# Side-chain swaps in a minibinder against a glyoxalase-like protein

The target is a glyoxalase-like domain-containing protein from Actinomycetes, and the sequence used may be just one domain of it. The binding site spans several strands, neighbouring loops and a short helical stretch near the C-terminus, mixing aromatic and charged side chains.

Target sequence: MHKSRIGGIFIDHPATSFEASRAFWAAAMGRTGEQDCDPYFSLGTFSGQIVIELQRLEDDTGPRVHLDVDTDDVDAEADRLETLGARRLRSCDAGRYWQMVDPGGLVFCVIPPHTTDFDEQATRWD

Starting binder, 90 residues: SSLLKRLRGLGAIPVVAADEADAERIASLSDAEVEVDPEVNRVYAVPEGSSKEENIEAAKKLVEKLAKSDDRVYRLRAGHLRRVLKALEQ

A model of the two together, with the target as the first chain:
């Protein structure tokens, strides 16, 4: 038994387009934003405590949007999502979280929770 | 949860942790006492001082340490804690 919820929306850009995208999305959302932690720039929260941020990519594989699936058991959630058609791509930060891909090719992450509302907002999976 | 409400009433600043081991690692960064909420199956590392102002300052220092971590999860939690602290300055 474990829990999960969407915890973040990330707008990913390689370095060549990151600053233009950062300025565009800040203006589009009417927000000043602020540097979070490298490589992230925060546009604050989307709804409740769900974050919306830009991420500068180290490679040239984007641009893309990815979701973070917050969970209290990254392996159990990754296993569950694989039964639904997702696939693991990479173990990240010494097994701390998974990068995965959905059946259509959209990359996303399965990661420990980062907000205090997790237990209230998460869906429980048996 | 009732524990979270009680801690907030004492001026404690809630911090996310995935489990007790995670909470202990976070607490070691800030010299803060750690309270665990068993009802929500989550662990909160809570800076605890003699006043709300001291707890806010301790939490700001914790933000700086989390933000510099090689652990992406800790960096995201730093962002969340920073937003909590800004709301308290209102």
């Amino acid at each position: 038994m474990h829990k999960s919820r969407i915890g973040g929306i990330f707008i990913d850009h390689p370095a060549t387009s990151f600053e233009a995208s950062r300025a565009f999305w800040a203006a589009a959302m009417g927000r000043t934003g602020e540097q979070d932690c490298d490589p992230y720039f925060s546009l604050g929260t989307f709804s409740g405590q769900i974050v919306i941020e830009l991420q500068r990519l180290e490679d040239d594989t984007g641009p893309r949007v990815h979701l973070d699936v917050d969970t209290d058991d990254v392996d159990a959630e990754a296993d569950r999502l694989e039964t639904l058609g997702a696939r693991r791509l990479r173990s990240c930060d010494a097994g701390r979280y998974w990068q995965m891909v959905d059946p259509g090719g959209l990359v996303f992450c399965v990661i420990p929770p980062h907000t205090t509302d997790f237990d209230e907002q998460a869906t429980r999976w048996d | 949860s009732s524990l979270l409400k009680r801690l907030r009433g004492l001026g404690a600043i809630p911090v996310v942790a995935a489990d007790e081991a995670d909470a202990e690692r976070i607490a070691s960064l800030s010299d803060a006492e750690v309270e665990v909420d068993p009802e929500v199956n989550r662990v909160y590392a809570v800076p605890e001082g003699s006043s709300k102002e001291e707890n806010i300052e301790a939490a700001k220092k914790l933000v700086e340490k989390l933000a510099k971590s090689d652990d992406r999860v800790y960096r995201l939690r730093a962002g969340h804690l920073r937003r909590v602290l800004k709301a308290l300055e209102q």

All structures and outcomes here come from computational prediction, with no assay behind them. The starting binder meets the target mainly through its fourth helix, with further contacts from helix 2, strand 2 and two loops. Each trial makes one or more swaps in the current lead, the best design so far, and is compared with it.

## Trial 1: D22Q + A78F

With D22Q + A78F, the design ranks far lower than the start. The binder's Asp22, in helix 2, had formed a salt bridge with target Arg96, while Ala78 in helix 4 had no stable contact. The variant cannot be placed reliably, and either the lost charge or the added bulk could be responsible.

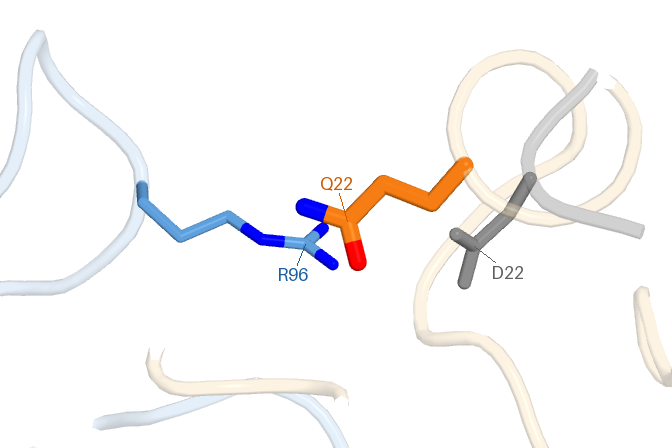
D22Q near target Arg96, with the variant overlaid on the earlier pose, the old side chain gray, the new one orange and target residues blue. Throughout, dashed lines are the polar contacts of just the one model drawn; a bond that most other predictions lack is treated as absent in the text.

## Trial 2: S50K + Y74N

S50K + Y74N improves the modelled interface greatly. Binder loop position 50 has no lasting contact either way. In helix 4, Tyr74 only grazed target Arg96, and Asn74 stays clear.

Elsewhere, binder Ala18 now rests against target Asp72, binder Leu76 meets target Tyr40, and binder Arg75 hydrogen-bonds to the backbone of target Asp38. Binder Val73 leaves target Arg96. The binder may be settling differently, but neither swap can be credited alone. Both enter the current lead.

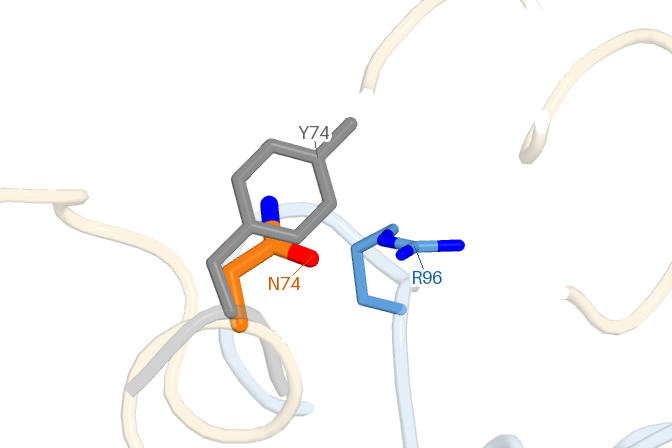
Y74N beside target Arg96.

## Trial 3: G49K

G49K comes out behind in the prediction. This binder loop position is out of contact with either residue, though the bond from binder Arg75 to the target's Asp38 backbone disappears. The loop may favor glycine's flexibility, so far as the sparse evidence goes, and Gly49 stays.

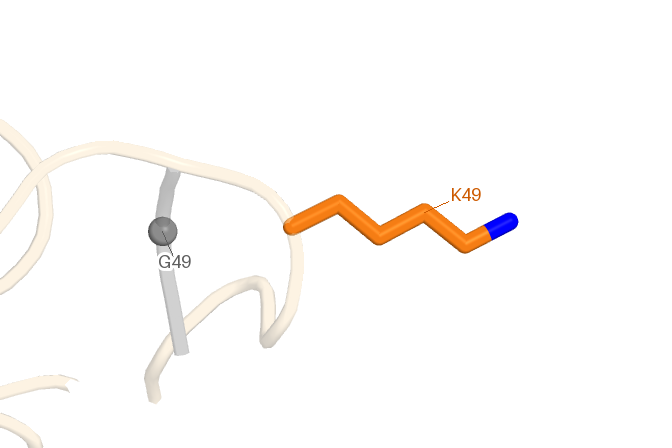
G49K, with the old binder overlaid on the new pose and no target residue close enough to draw.

## Trial 4: D31N

Predicted affinity increases with D31N. The swap removes a negative charge from a binder loop that does not engage the target. Binder Arg8 gains a hydrogen bond to target Thr116, and binder Arg42 gains a salt bridge to target Asp72 while approaching the like-charged target Lys3. Binder Arg75, Leu76 and Arg83 each lose a contact. Less negative charge may suit a site with many acidic residues, although any effect is indirect. Asn31 is carried forward.

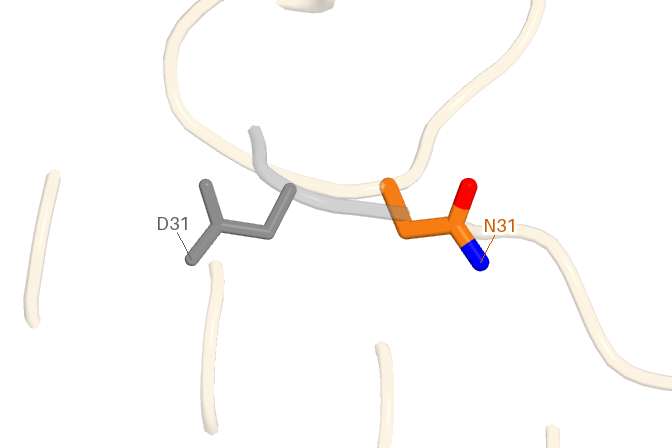
D31N, with no target residue in drawing range.

## Trial 5: R72I + R82K

R72I + R82K underperforms badly in silico. Binder Arg72, in helix 4, had lain against target Tyr40, Tyr97 and Ile111, hydrogen-bonded to Tyr40 and formed a salt bridge with Asp68. Isoleucine still touches both tyrosines and keeps a backbone bond to target Asp93, but cannot supply the polar side-chain contacts. In the same helix, Lys82 loses the bridge Arg82 made to target Glu34. Either loss could matter, and the pair is discarded.

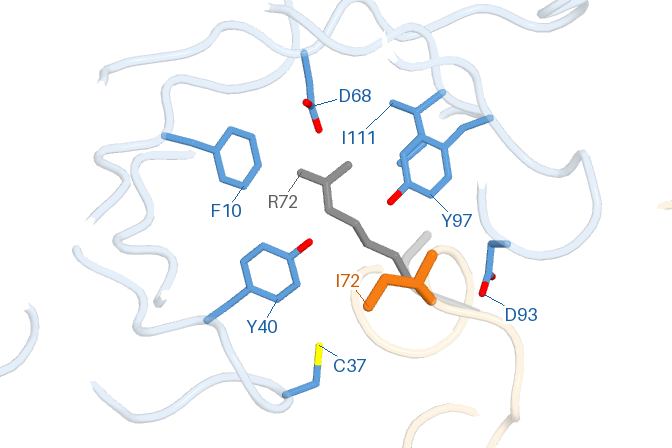
R72I among target Tyr40, Asp68, Asp93, Tyr97 and Ile111.

## Trial 6: R72H + R77I

The modelled interface deteriorates sharply with R72H + R77I. Binder Arg77, also in helix 4, had hydrogen-bonded to the backbone of target Pro113 and leaned on His114. Isoleucine has no side-chain donor, and histidine at 72 is shorter than arginine and mostly neutral. No dependable binding arrangement emerges to separate their effects.

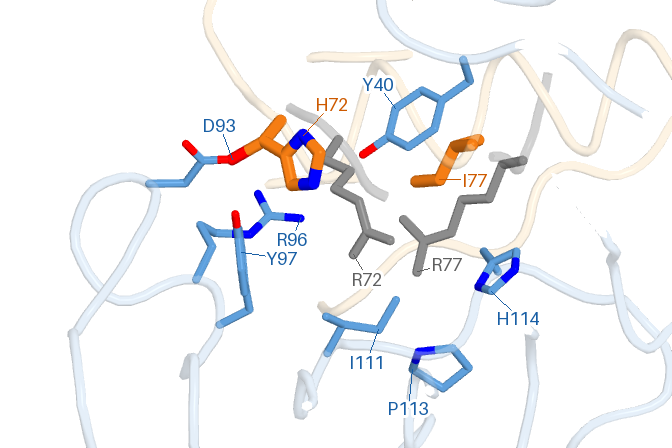
R72H + R77I near target Tyr40, Tyr97, Pro113 and His114.

## Trial 7: V40Q + R77F

V40Q + R77F falls far behind in the prediction, with the binder's placement uncertain. Binder loop residue Val40 had rested against target Asp119. Phenylalanine at 77 removes a positive charge near target Arg96, but it cannot donate the hydrogen bond to the target's Pro113 backbone. Either swap may be at fault.

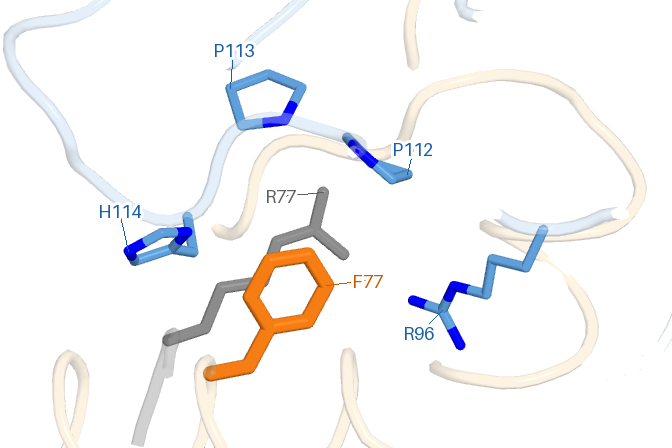
R77F beside target Arg96, Pro112, Pro113 and His114.

## Trial 8: A18P

A18P ranks much lower and yields no trustworthy model of the complex. Binder Ala18 had sat against target Asp72. Proline restricts the backbone and removes its amide hydrogen, which may distort this contacting loop.

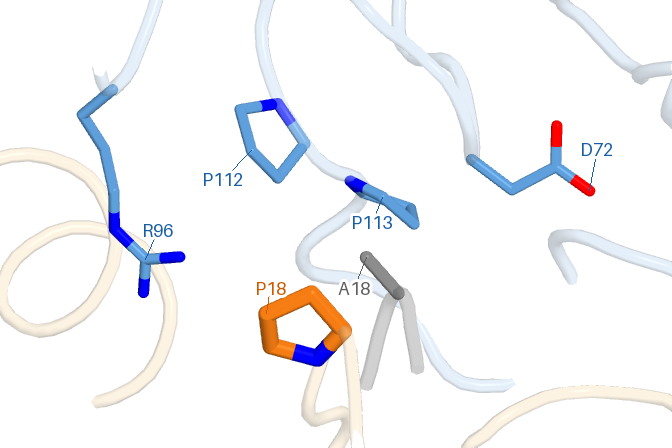
A18P near target Asp72, Arg96, Pro112 and Pro113.

## Trial 9: L3F

L3F outperforms the current lead in silico. Neither side chain at this position in binder helix 1 holds a contact with the target. Binder Ala67 now meets target Cys37, and binder Arg72 adds a hydrogen bond to target His66, while binder Arg83 leaves target Thr45. The larger ring may adjust the binder's own packing. Phe3 is kept.

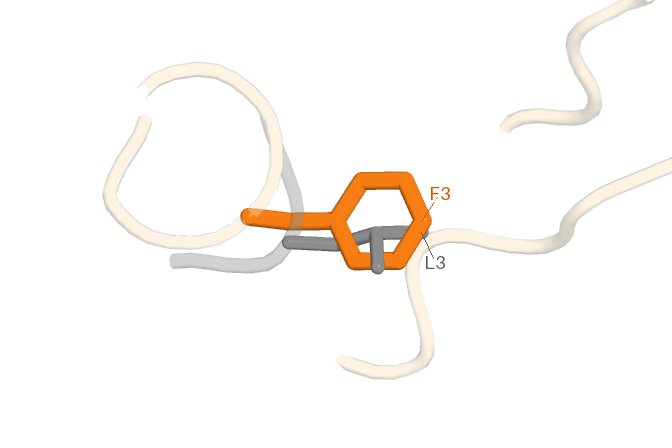
L3F, with no target residue near enough to show.

## Trial 10: Y44L

Predicted affinity decreases steeply with Y44L. Binder Tyr44, in strand 2, only brushed target Thr116 and Asp119, and leucine reaches neither. Binder Arg8 loses its bond to target Thr116, and binder Arg42 no longer lies against target Asp72. The tyrosine may help position these residues.

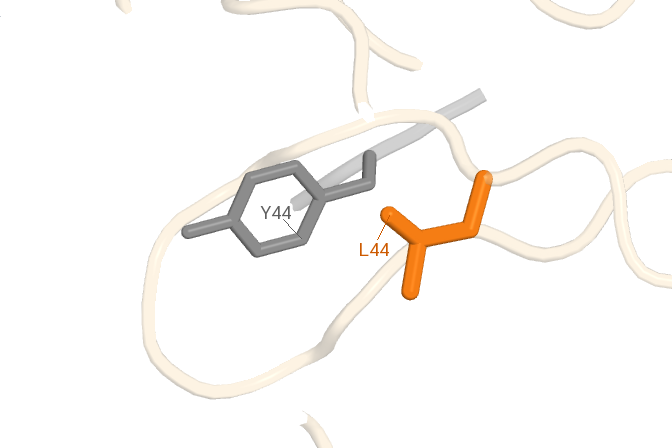
Y44L, with the old binder overlaid on the new pose and no target residue in range.

## Trial 11: D22V

D22V on its own ranks far lower, and no reliable pose is found. Valine cannot pair with target Arg96 as the binder's aspartate did, and its branched side chain is also a poor fit for a helix.

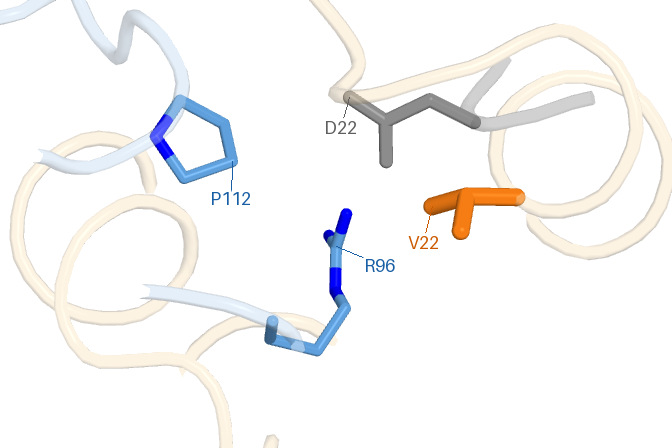
D22V near target Arg96 and Pro112, with the variant overlaid on the earlier pose.

## Trial 12: R72W + N74E

R72W + N74E comes out well behind in the prediction. Binder Trp72 still lies against target Tyr40 and Tyr97, but gives up the hydrogen bonds, the Ile111 contact and the Asp68 salt bridge. Binder Glu74 gains a bridge to target Arg96. Whatever that bridge is worth, it does not rescue the pair.

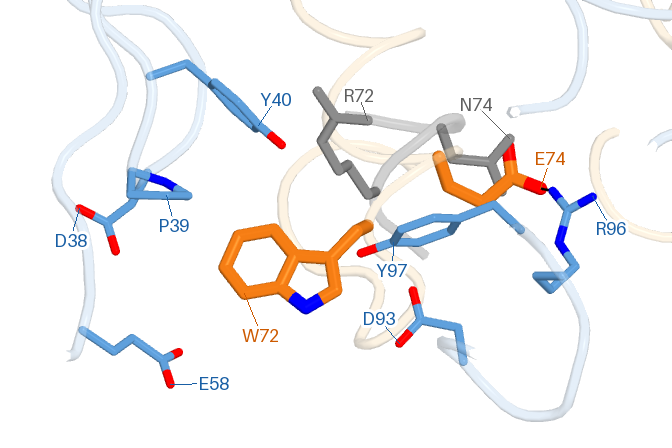
R72W + N74E among target Tyr40, Asp93, Arg96 and Tyr97.

## Trial 13: D22Q

With D22Q alone, the modelled interface deteriorates substantially. Binder Gln22 makes no lasting contact in place of the salt bridge to target Arg96, and the bond from binder Arg8 to target Thr116 also goes. Polarity without charge appears insufficient.

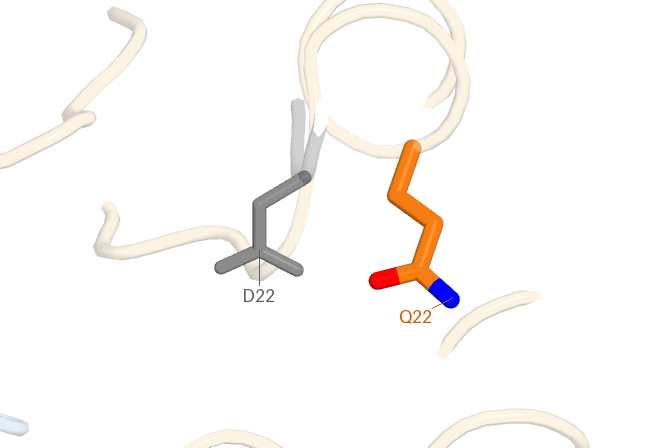
D22Q, with the old binder overlaid on the new pose and no target residue close enough to draw.

## Trial 14: R42N + A78M

R42N + A78M underperforms by a wide margin in silico. Binder Arg42, in strand 2, had bridged target Asp72 and Asp119 and rested on Phe118. The short, neutral asparagine merely skims target Thr116 and Asp119. Binder Met78 settles against target Cys37 as binder Ala67 loses that contact. The missing bridges are a plausible cause, though the swaps are not separated.

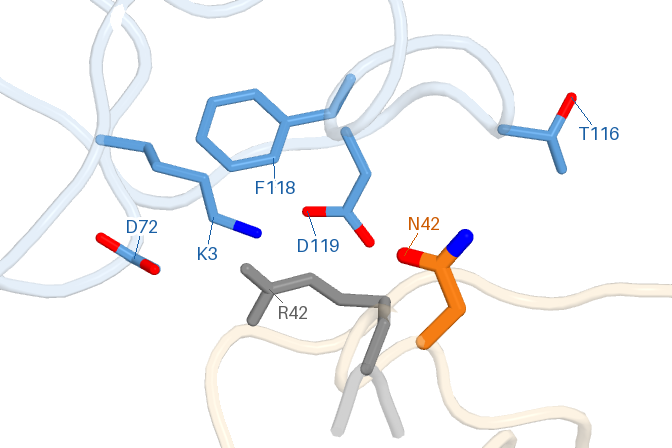
R42N near target Lys3, Asp72, Thr116, Phe118 and Asp119.

## Trial 15: R77Y + K86V

R77Y + K86V ranks much lower and leaves the binding mode unresolved. Tyrosine may be unable to reproduce binder Arg77's bond to the target's Pro113 backbone. Valine removes the salt bridge from binder Lys86, late in helix 4, to target Glu34. Their shares of the loss are unknown.

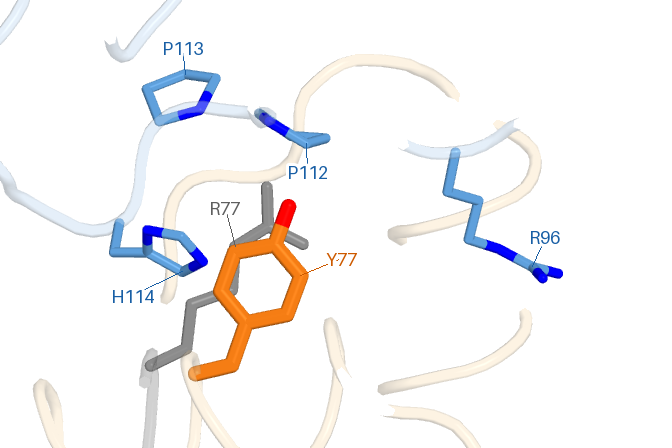
R77Y beside target Arg96, Pro112, Pro113 and His114.

## Trial 16: R72V

R72V causes a large decrease in predicted affinity. Binder Val72 keeps the backbone bond to target Asp93 and touches Asp93 and Tyr97, but loses Tyr40, His66, Asp68 and Ile111. This single swap suggests that the pocket needs arginine's reach and charged tip, which the isoleucine, histidine and tryptophan tried earlier also lack.

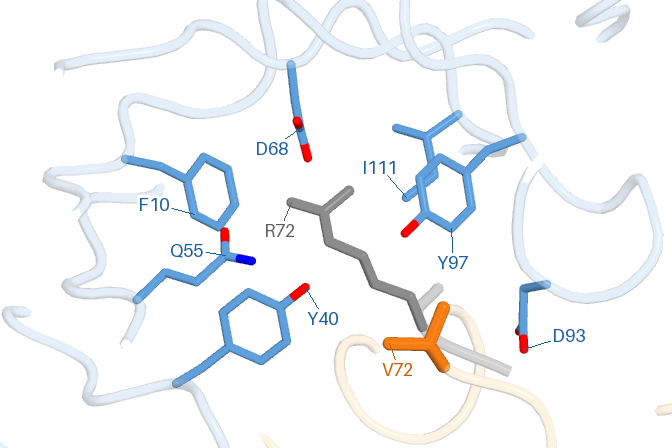
R72V among target Tyr40, Asp68, Asp93, Tyr97 and Ile111.

## Trial 17: D22S

D22S trails far behind in the prediction and gives no credible pose. Serine is small and can hydrogen-bond, but it lacks the charge with which binder Asp22 engages target Arg96.

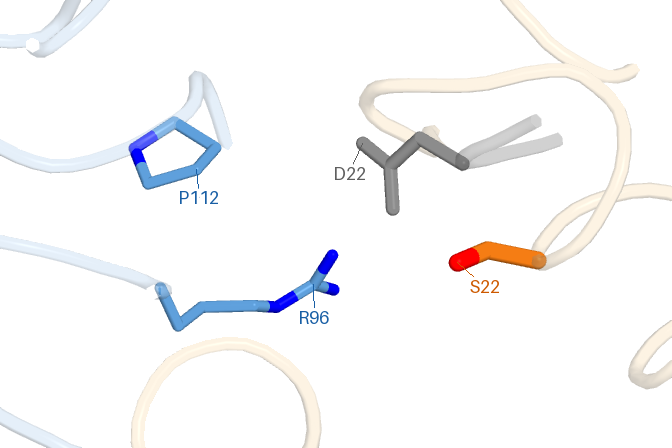
D22S near target Arg96 and Pro112.

## Trial 18: D22W

D22W also ranks far lower, again with uncertain placement. Tryptophan could in principle stack on target Arg96, but nothing here supports that. Neutral replacements of very different sizes all fare poorly at binder position 22, pointing to charge as the requirement.

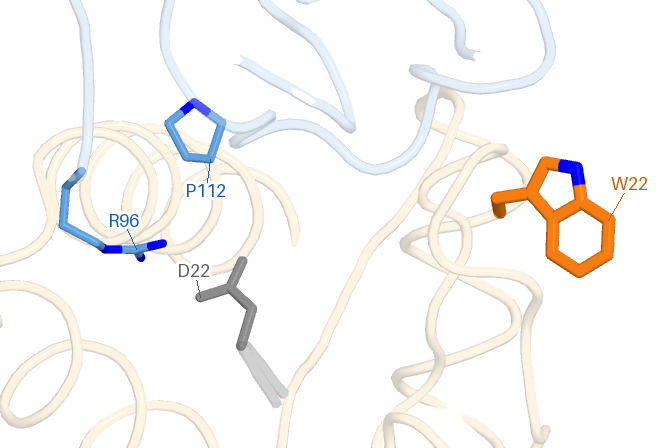
D22W near target Arg96 and Pro112, with the variant overlaid on the earlier pose.

## Trial 19: R82Q

The modelled interface deteriorates strongly with R82Q. In the current lead, binder Arg82 forms a salt bridge with target Asp36. Glutamine makes no stable contact, and binder Arg8 loses target Thr116. Since lysine also lost contact here, arginine's reach and broad charged head may matter as well as charge itself.

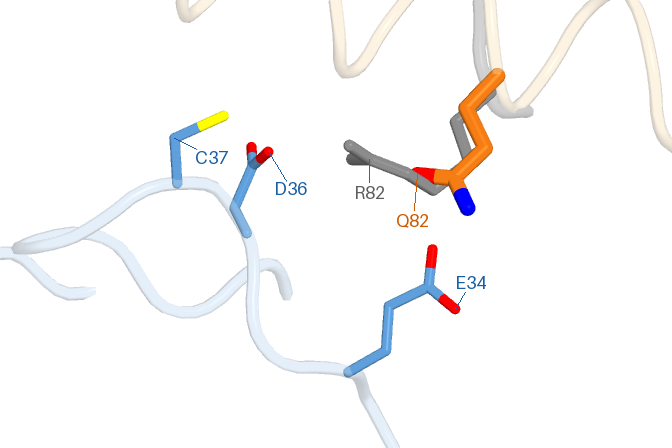
R82Q near target Glu34, Asp36 and Cys37.

## The final design and what the target favors

The best design is the one from trial 9, carrying L3F + D31N + S50K + Y74N. It ranks far higher than the start, and its interface is predicted with confidence.

Final binder: SSFLKRLRGLGAIPVVAADEADAERIASLSNAEVEVDPEVNRVYAVPEGKSKEENIEAAKKLVEKLAKSDDRVNRLRAGHLRRVLKALEQ

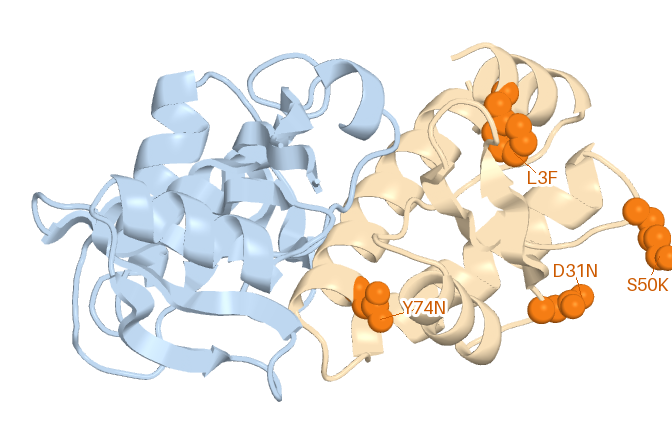
The final complex, with the target pale blue, the binder pale orange and side chains that differ from the start as orange spheres.

The predictions favor three charged binder residues, each supported by single swaps: Asp22 against target Arg96, Arg72 reaching past target Tyr40 and Tyr97 to His66 and Asp68, and Arg82 facing target Asp36. Evidence from paired swaps, which is less certain, favors binder Arg42 between target Asp72 and Asp119, Arg77 at the target's Pro113 backbone, and Lys86 by target Glu34. Binder Val16, Val73, Leu76 and His80 provide packing around the target's Ile111 to Thr115 stretch, but were never varied.

The predictions disfavor neutral replacements for the charged anchors, as well as proline at binder position 18, leucine for Tyr44 and lysine for Gly49. All the retained swaps lie at positions with little or no direct contact, so the favored approach is to preserve the charged network and vary the residues that may support it.